Interviewer: A phenylalanine sits on a loop at this site, with aliphatic side chains and arginines around it. The target is a GAF domain-containing protein from Chloroflexota, and the binder is a 90-residue minibinder.

Target: MNNAHLANFLQLAKRVTQAERGLVVDGSETVVAMVGLDEDTLQTGNLQTLIRQTVRDALDENRAILSNNIIRDPSEAPDTNTAFRNLRLMVGIPVGHGGVVYLDKQVRNGVILRKDIEQLQRFGQYLIEHELTGMDADAMYEHYQQMNAPAS

Starting design: SDPIEEAIVDIFLKILEIVKDEDLREKVLIVLLLSYIFFEASKNGDEESAEKIKKAVEKMKEVAGDKEELDKLLDKVIEDIKKMIEKAEQ

This is the structural model for those sequences.
Amino acid sequence: MNNAHLANFLQLAKRVTQAERGLVVDGSETVVAMVGLDEDTLQTGNLQTLIRQTVRDALDENRAILSNNIIRDPSEAPDTNTAFRNLRLMVGIPVGHGGVVYLDKQVRNGVILRKDIEQLQRFGQYLIEHELTGMDADAMYEHYQQMNAPAS
Amino acid sequence: SDPIEEAIVDIFLKILEIVKDEDLREKVLIVLLLSYIFFEASKNGDEESAEKIKKAVEKMKEVAGDKEELDKLLDKVIEDIKKMIEKAEQ
């Protein structure tokens, strides 16, 4: 699986889940692309450690199980006005050949539904099985919607 | 921030360390989101409901190891908090 496919799939996954931030790693756990994150942010506090654990847990379970985990985001200043300050949901989605998409989203902006994560994982496998890994992110989204339609 | 809110968030983090079933974890996160919405809507004006939410979340932690019991409790708590939010928004 090439880096362009992984980067395009990250953009698809972010769009489908309405996640705010994410990255994708290849089978060697090398970061291939990021959205809403950068190297300085990743080095803040223990954020990189938390993301690495999320990626490893997704690989160990071979499933998208982490939509229901939360953290206090160490990369943002504490908000003293609410105990729900900077809580983020996080998910890891295996995408084939040892690759994983990581996504996170502020709790106050809603949840990432397990159904959408499972549909993304199945779609990633479908693209590999049918040799459709050359699509850009917009083409992926259109194809995804034809096959999986957002939950109604 | 309100000490009741702090306690509730801390208990949610502990519950998610225990509960591994993805359907149950999704419901736990829905309760967390509804709790946030309640506290924003009530602006600390409904202390009785806030205490009920705290007790419900404590019970969720107590039964976190029992999937069937936790599932029943989560369904009840979700409905109860929705009613509290409706009242707060009147």

Designer: All structures and binding changes here are computed, not measured. Each candidate alters the best design so far and is compared with it.

Interviewer: Binder Asp23, in helix 2, forms a salt bridge with target Arg114. Is Asp23 to Gln a predicted improvement?

Designer: No, neither better nor worse. Gln only grazes Arg114, so that bridge seems dispensable. Asp stays.

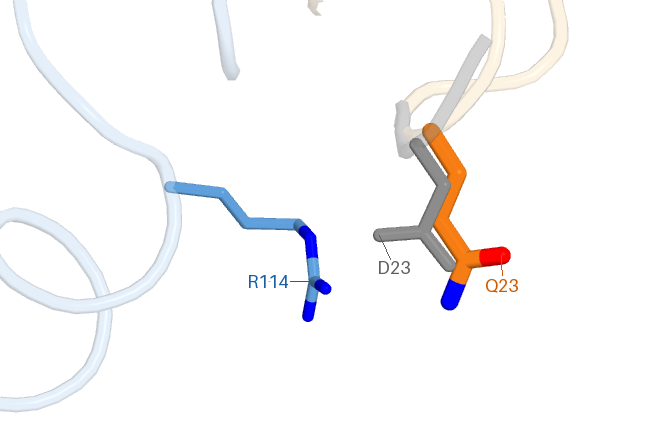
Asp23 to Gln beside Arg114, with the old side chain gray, the new one orange and target residues blue. Here and below, any dashes link polar atoms that lie close in one sampled model; some don't hold up in repeat predictions, and the text doesn't count them.

Interviewer: Binder Phe39 rests against the target's loop phenylalanine, Phe84. Is Phe39 to Asn bad news?

Designer: The predicted news is neutral. Asn hardly reaches target Thr82 and Phe84, suggesting the aromatic contact adds little. Phe stays.

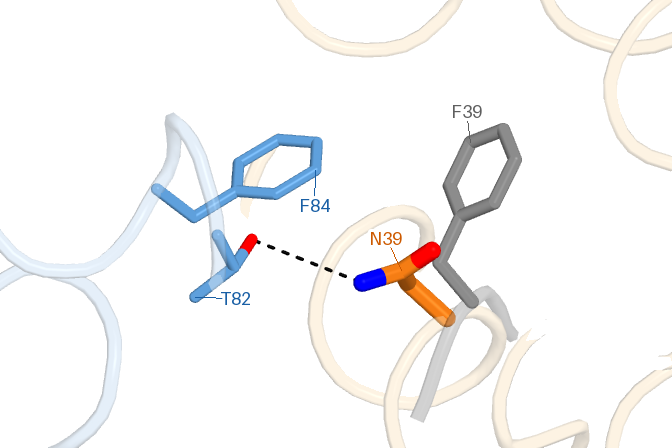
Phe39 to Asn, with target Thr82 and Phe84.

Interviewer: In helix 1, binder Leu13 leans on target Ile70. Does Leu13 to Ile make a stronger binder?

Designer: No, an equivalent one in the model. Ile meets the same strand residue, so either hydrophobic shape seems to serve. Leu remains.

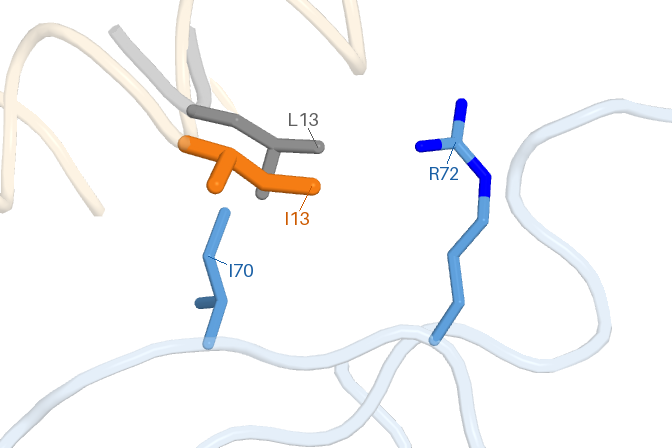
Leu13 to Ile, with target Ile70 and Arg72.

Interviewer: Binder Asp10 pairs with the charge of target Arg72. Should I prioritize Asp10 to Gln?

Designer: No particular reason, as predicted binding is unchanged. Gln scarcely contacts Arg72, but binder Glu6 picks up a salt bridge to it, perhaps compensating. Asp stays.

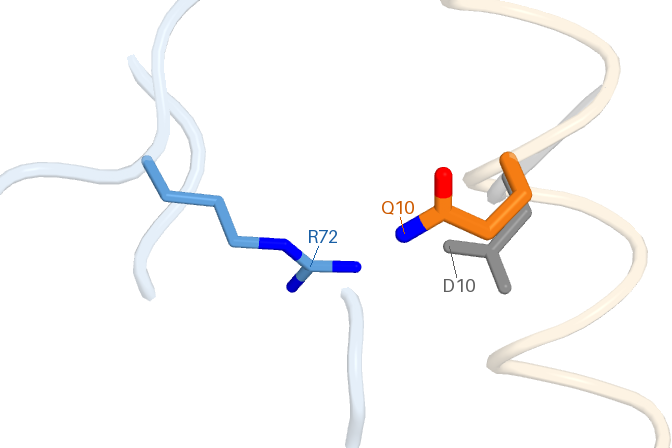
Asp10 to Gln, with target Arg72.

Interviewer: Binder Glu26, in helix 2, hydrogen-bonds to the backbone of target Arg114. Does Glu26 to Arg impair binding?

Designer: Yes, the prediction is weaker binding, so Glu stays. The new arginine lies against Arg114, and their like charges probably repel. Binder Glu22, Leu29 and Leu33 also lose packing contacts.

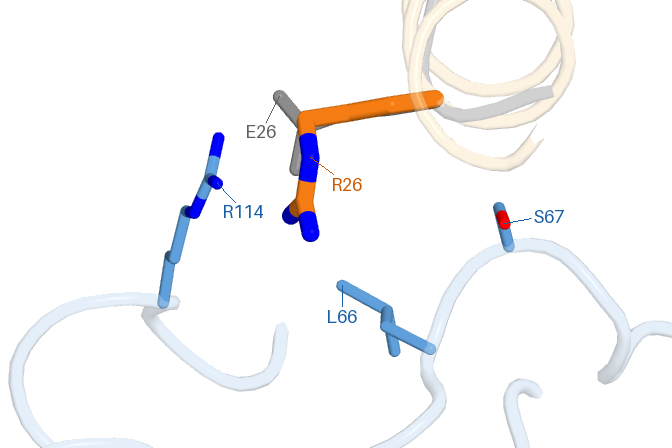
Glu26 to Arg, with the old binder laid onto the new pose and target Leu66, Ser67 and Arg114 drawn.

Interviewer: Binder Ile18, in helix 1, has no steady target contact. How does Ile18 to Val affect the favourability of binding?

Designer: It is computed to be unaffected. Val makes no lasting contact either, which probably explains it. Ile remains.

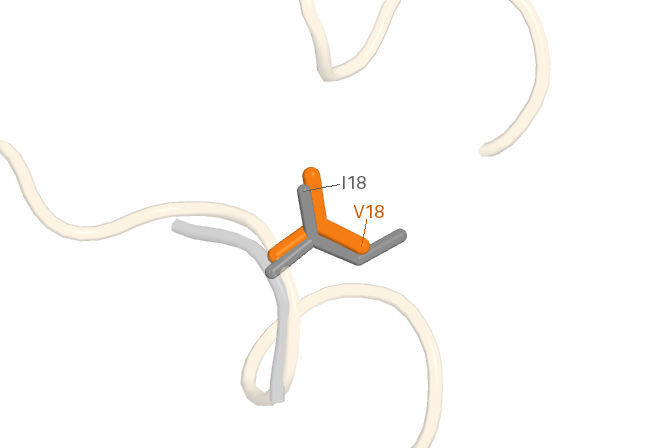
Ile18 to Val, with no target residue near enough to draw.

Interviewer: Binder Leu32, in helix 2, nestles against target Ile70, Phe84 and Val107. Is Leu32 to Pro an improvement?

Designer: No, a predicted regression, so Leu stays. Pro retains Phe84 and Val107 but misses Ile70. It likely fills this hydrophobic patch less well, and lacking a backbone NH, it may also strain the helix.

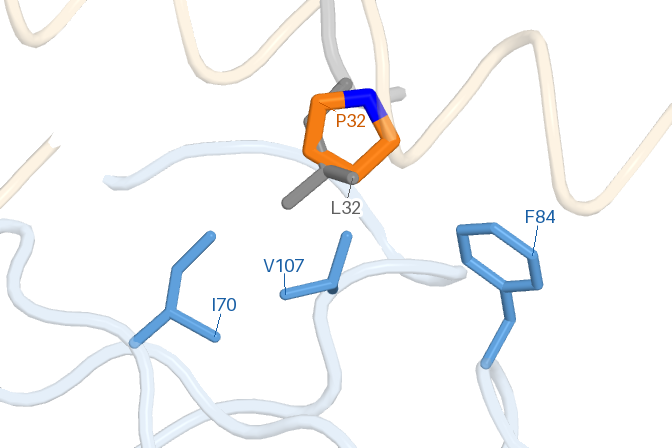
Leu32 to Pro, with target Ile70, Phe84 and Val107.

Interviewer: Further along that helix, binder Tyr36 lies against target Phe84 and Arg108. Is Tyr36 to Asp bad for binding?

Designer: No, it's neutral in the model. Asp still touches Phe84 and forms a salt bridge with Arg108, which may offset losing the ring. Tyr stays in place.

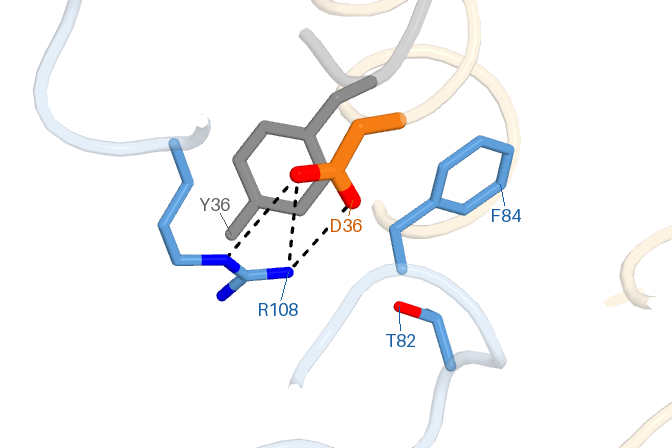
Tyr36 to Asp, with target Thr82, Phe84 and Arg108.

Interviewer: Binder Glu5, in helix 1, hydrogen-bonds to the backbone of target Ala83. Is the Glu5 to Asp candidate stronger?

Designer: No, it is predicted to be equivalent. Asp keeps that bond, adds one to target Thr82 and touches Phe84, so extra contacts need not bring a gain. Glu stays.

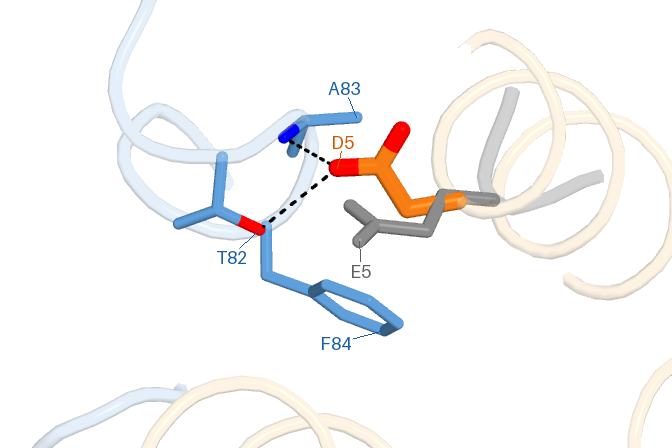
Glu5 to Asp, with target Thr82, Ala83 and Phe84.

Interviewer: Back at binder Glu26, with its bond to the target's Arg114 backbone, should I prioritize Glu26 to Tyr?

Designer: There's no reason to, as computed binding holds level. Tyr loses the bond and only brushes the target from Val111 to Arg114. That suggests arginine's problem is its charge more than the missing bond. Glu remains.

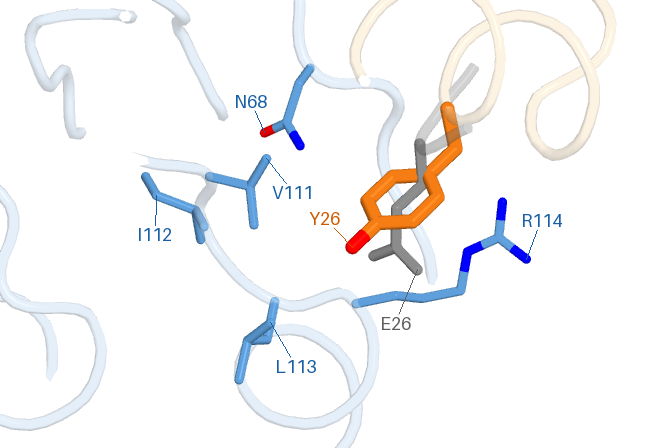
Glu26 to Tyr, with target Asn68, Val111, Ile112, Leu113 and Arg114.

Interviewer: Does Leu32 to Gln, at the binder position touching target Ile70, Phe84 and Val107, impair binding?

Designer: Yes, in the prediction it does, so Leu stays. Like Pro, Gln keeps Phe84 and Val107 but loses Ile70. Since Gln suits helices, the shared problem is probably poorer hydrophobic packing.

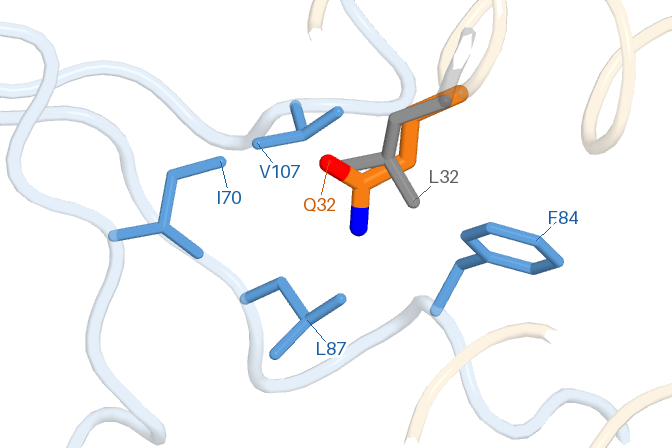
Leu32 to Gln, with target Ile70, Phe84, Leu87 and Val107.

Interviewer: How does Asp10 to Asn, at the binder's salt bridge to target Arg72, affect the favourability of binding?

Designer: The model leaves it unaffected. Asn hydrogen-bonds to Arg72 instead. As with Gln, the negative charge seems optional here. Asp stays.

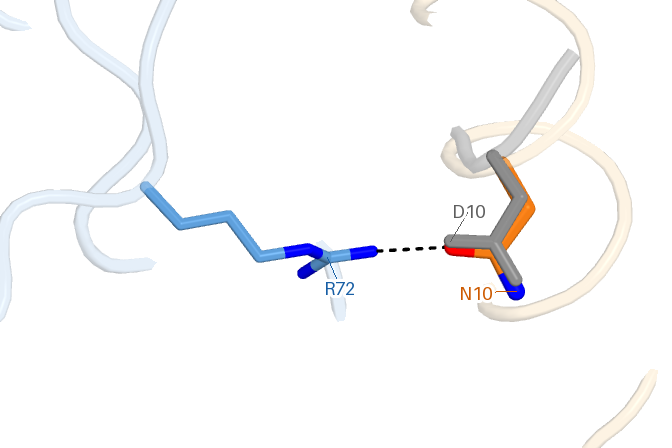
Asp10 to Asn, with target Arg72.

Interviewer: Binder Leu33, in helix 2, sits against target Arg108 and Gly110. Is Leu33 to Pro an improvement?

Designer: No, predicted binding regresses, and the substitution is dropped. Pro touches target Val107, Gly110 and Val111, while binder Glu22 and Leu29 lose packing contacts. Proline may distort the helix.

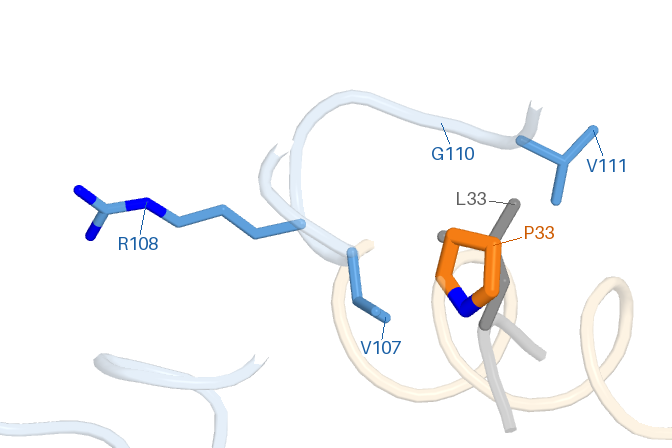
Leu33 to Pro, with target Val107, Arg108, Gly110 and Val111.

Interviewer: With binder Leu33 still against target Arg108 and Gly110, is Leu33 to His bad news?

Designer: No, very good news: predicted binding rises sharply, and this becomes the best design so far. His hydrogen-bonds to the backbone of target Val107, Arg108 and Gly110 while still resting on Gly110. Binder Ile30 also gains contact with target Val111. Where a target helix gives way to a loop, backbone groups often lack partners, and histidine's ring nitrogens can probably satisfy them as leucine cannot.

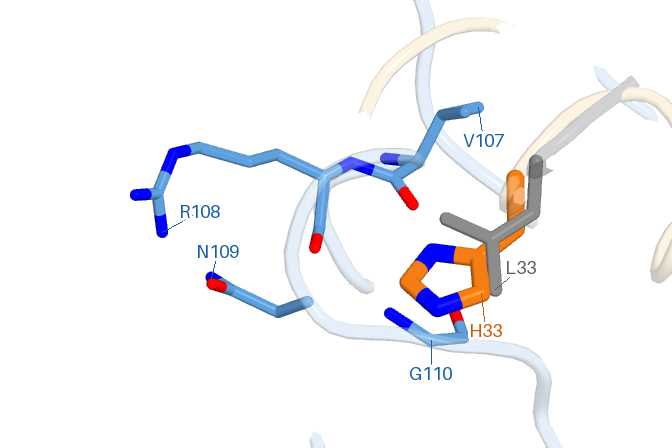
Leu33 to His, with target Val107, Arg108, Asn109 and Gly110.

Interviewer: With His33 in place, binder Tyr36 touches target Thr82, Phe84, Val107 and Arg108. Does Tyr36 to Ile make a stronger binder?

Designer: Yes, stronger by prediction, and it is now the best design so far. Ile keeps Phe84, Val107 and Arg108 but gives up Thr82, and binder Leu29, Leu32 and Ser35 lose some packing. The contacts alone don't explain the gain, though a compact hydrophobic side chain may fit better here.

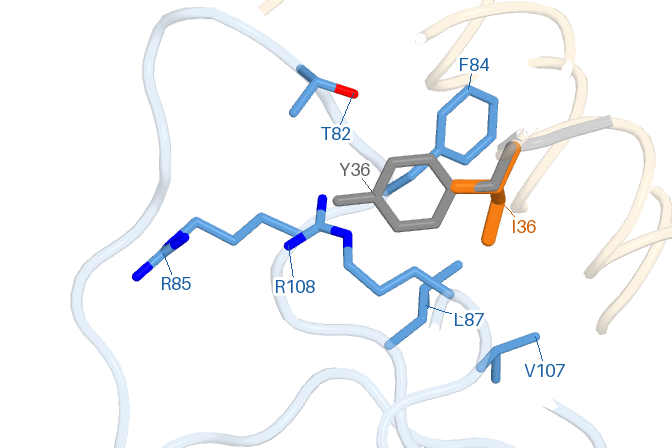
Tyr36 to Ile, with target Thr82, Phe84, Arg85, Leu87, Val107 and Arg108.

Interviewer: Binder Gly45 lies in a loop without steady target contact. Should I prioritize Gly45 to Gln?

Designer: No particular reason, since expected binding doesn't move. Gln likewise finds no consistent partner on the target. Gly stays.

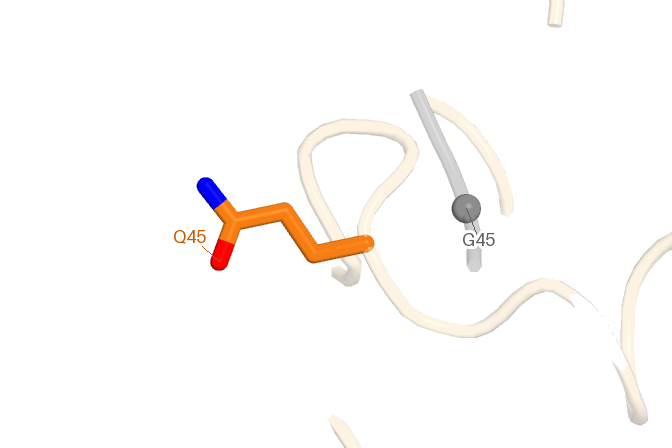
Gly45 to Gln, with the old binder laid onto the new pose and no target residue near enough to draw.

Interviewer: In the design with His33 and Ile36, binder Glu26 touches target Leu113 and bonds to the Arg114 backbone. Does Glu26 to Arg impair binding here?

Designer: Yes, predicted binding falls steeply, so Glu stays. Arg again puts positive charge beside Arg114, and binder Glu22 leaves that residue for target Leu66 and Ser67. Repulsion is the likely cause in both designs.

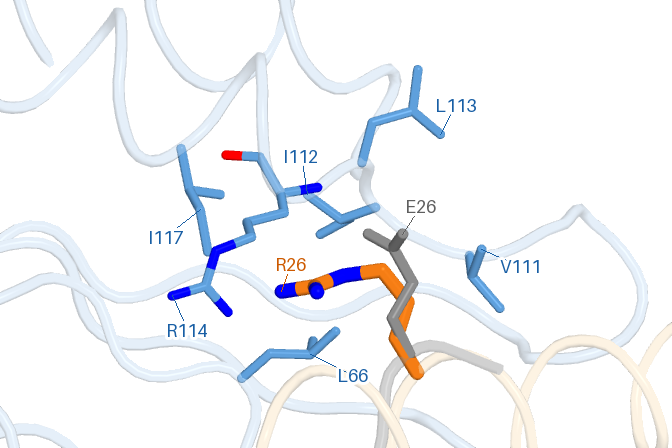
Glu26 to Arg, with target Leu66, Val111, Ile112, Leu113, Arg114 and Ile117.

Interviewer: Binder Ile30, in helix 2, rests on target Val111. How does Ile30 to Leu affect the favourability of binding?

Designer: It is unaffected in the model. Leu only skims Val111, so close packing there seems to matter little. Ile stays.

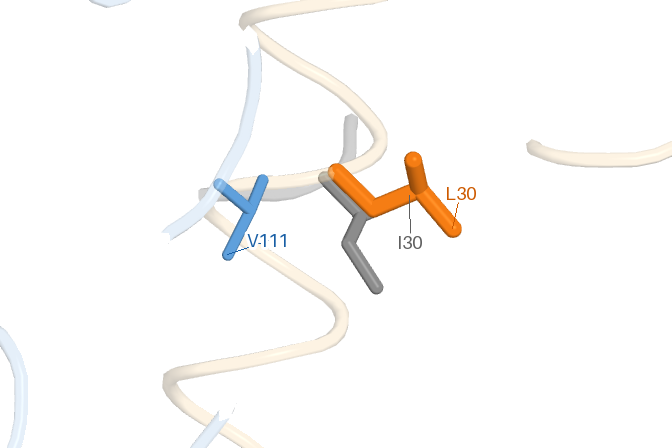
Ile30 to Leu, with target Val111.

Interviewer: Which design is best overall?

Designer: The one carrying Leu33 to His and Tyr36 to Ile. It is predicted to bind far better than the start, with a confidently modelled interface.

Final design: SDPIEEAIVDIFLKILEIVKDEDLREKVLIVLHLSIIFFEASKNGDEESAEKIKKAVEKMKEVAGDKEELDKLLDKVIEDIKKMIEKAEQ

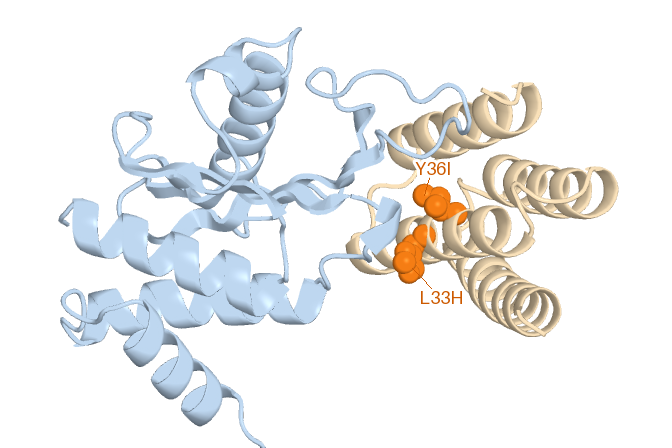
The whole final complex, with the target pale blue, the binder pale orange and side chains that differ from the start as orange spheres.

Interviewer: What does this target want from a binder?

Designer: The predictions favor an interface centered on binder helix 2. They favor leucine at 32, reaching target Ile70 and Val107; histidine at 33, hydrogen-bonding to the target backbone around Val107 and Arg108; and, alongside that histidine, isoleucine at 36 against target Phe84, Val107 and Arg108.

Helix 1 adds hydrophobic contact through binder Val9, Leu13 and Leu16, although of these only 13 is varied. The salt bridges from binder Asp10 and Asp23, and the ring of Phe39, each appear replaceable on their own. The predictions argue against proline at 32 or 33, polar glutamine at 32, and positive charge at 26 beside target Arg114.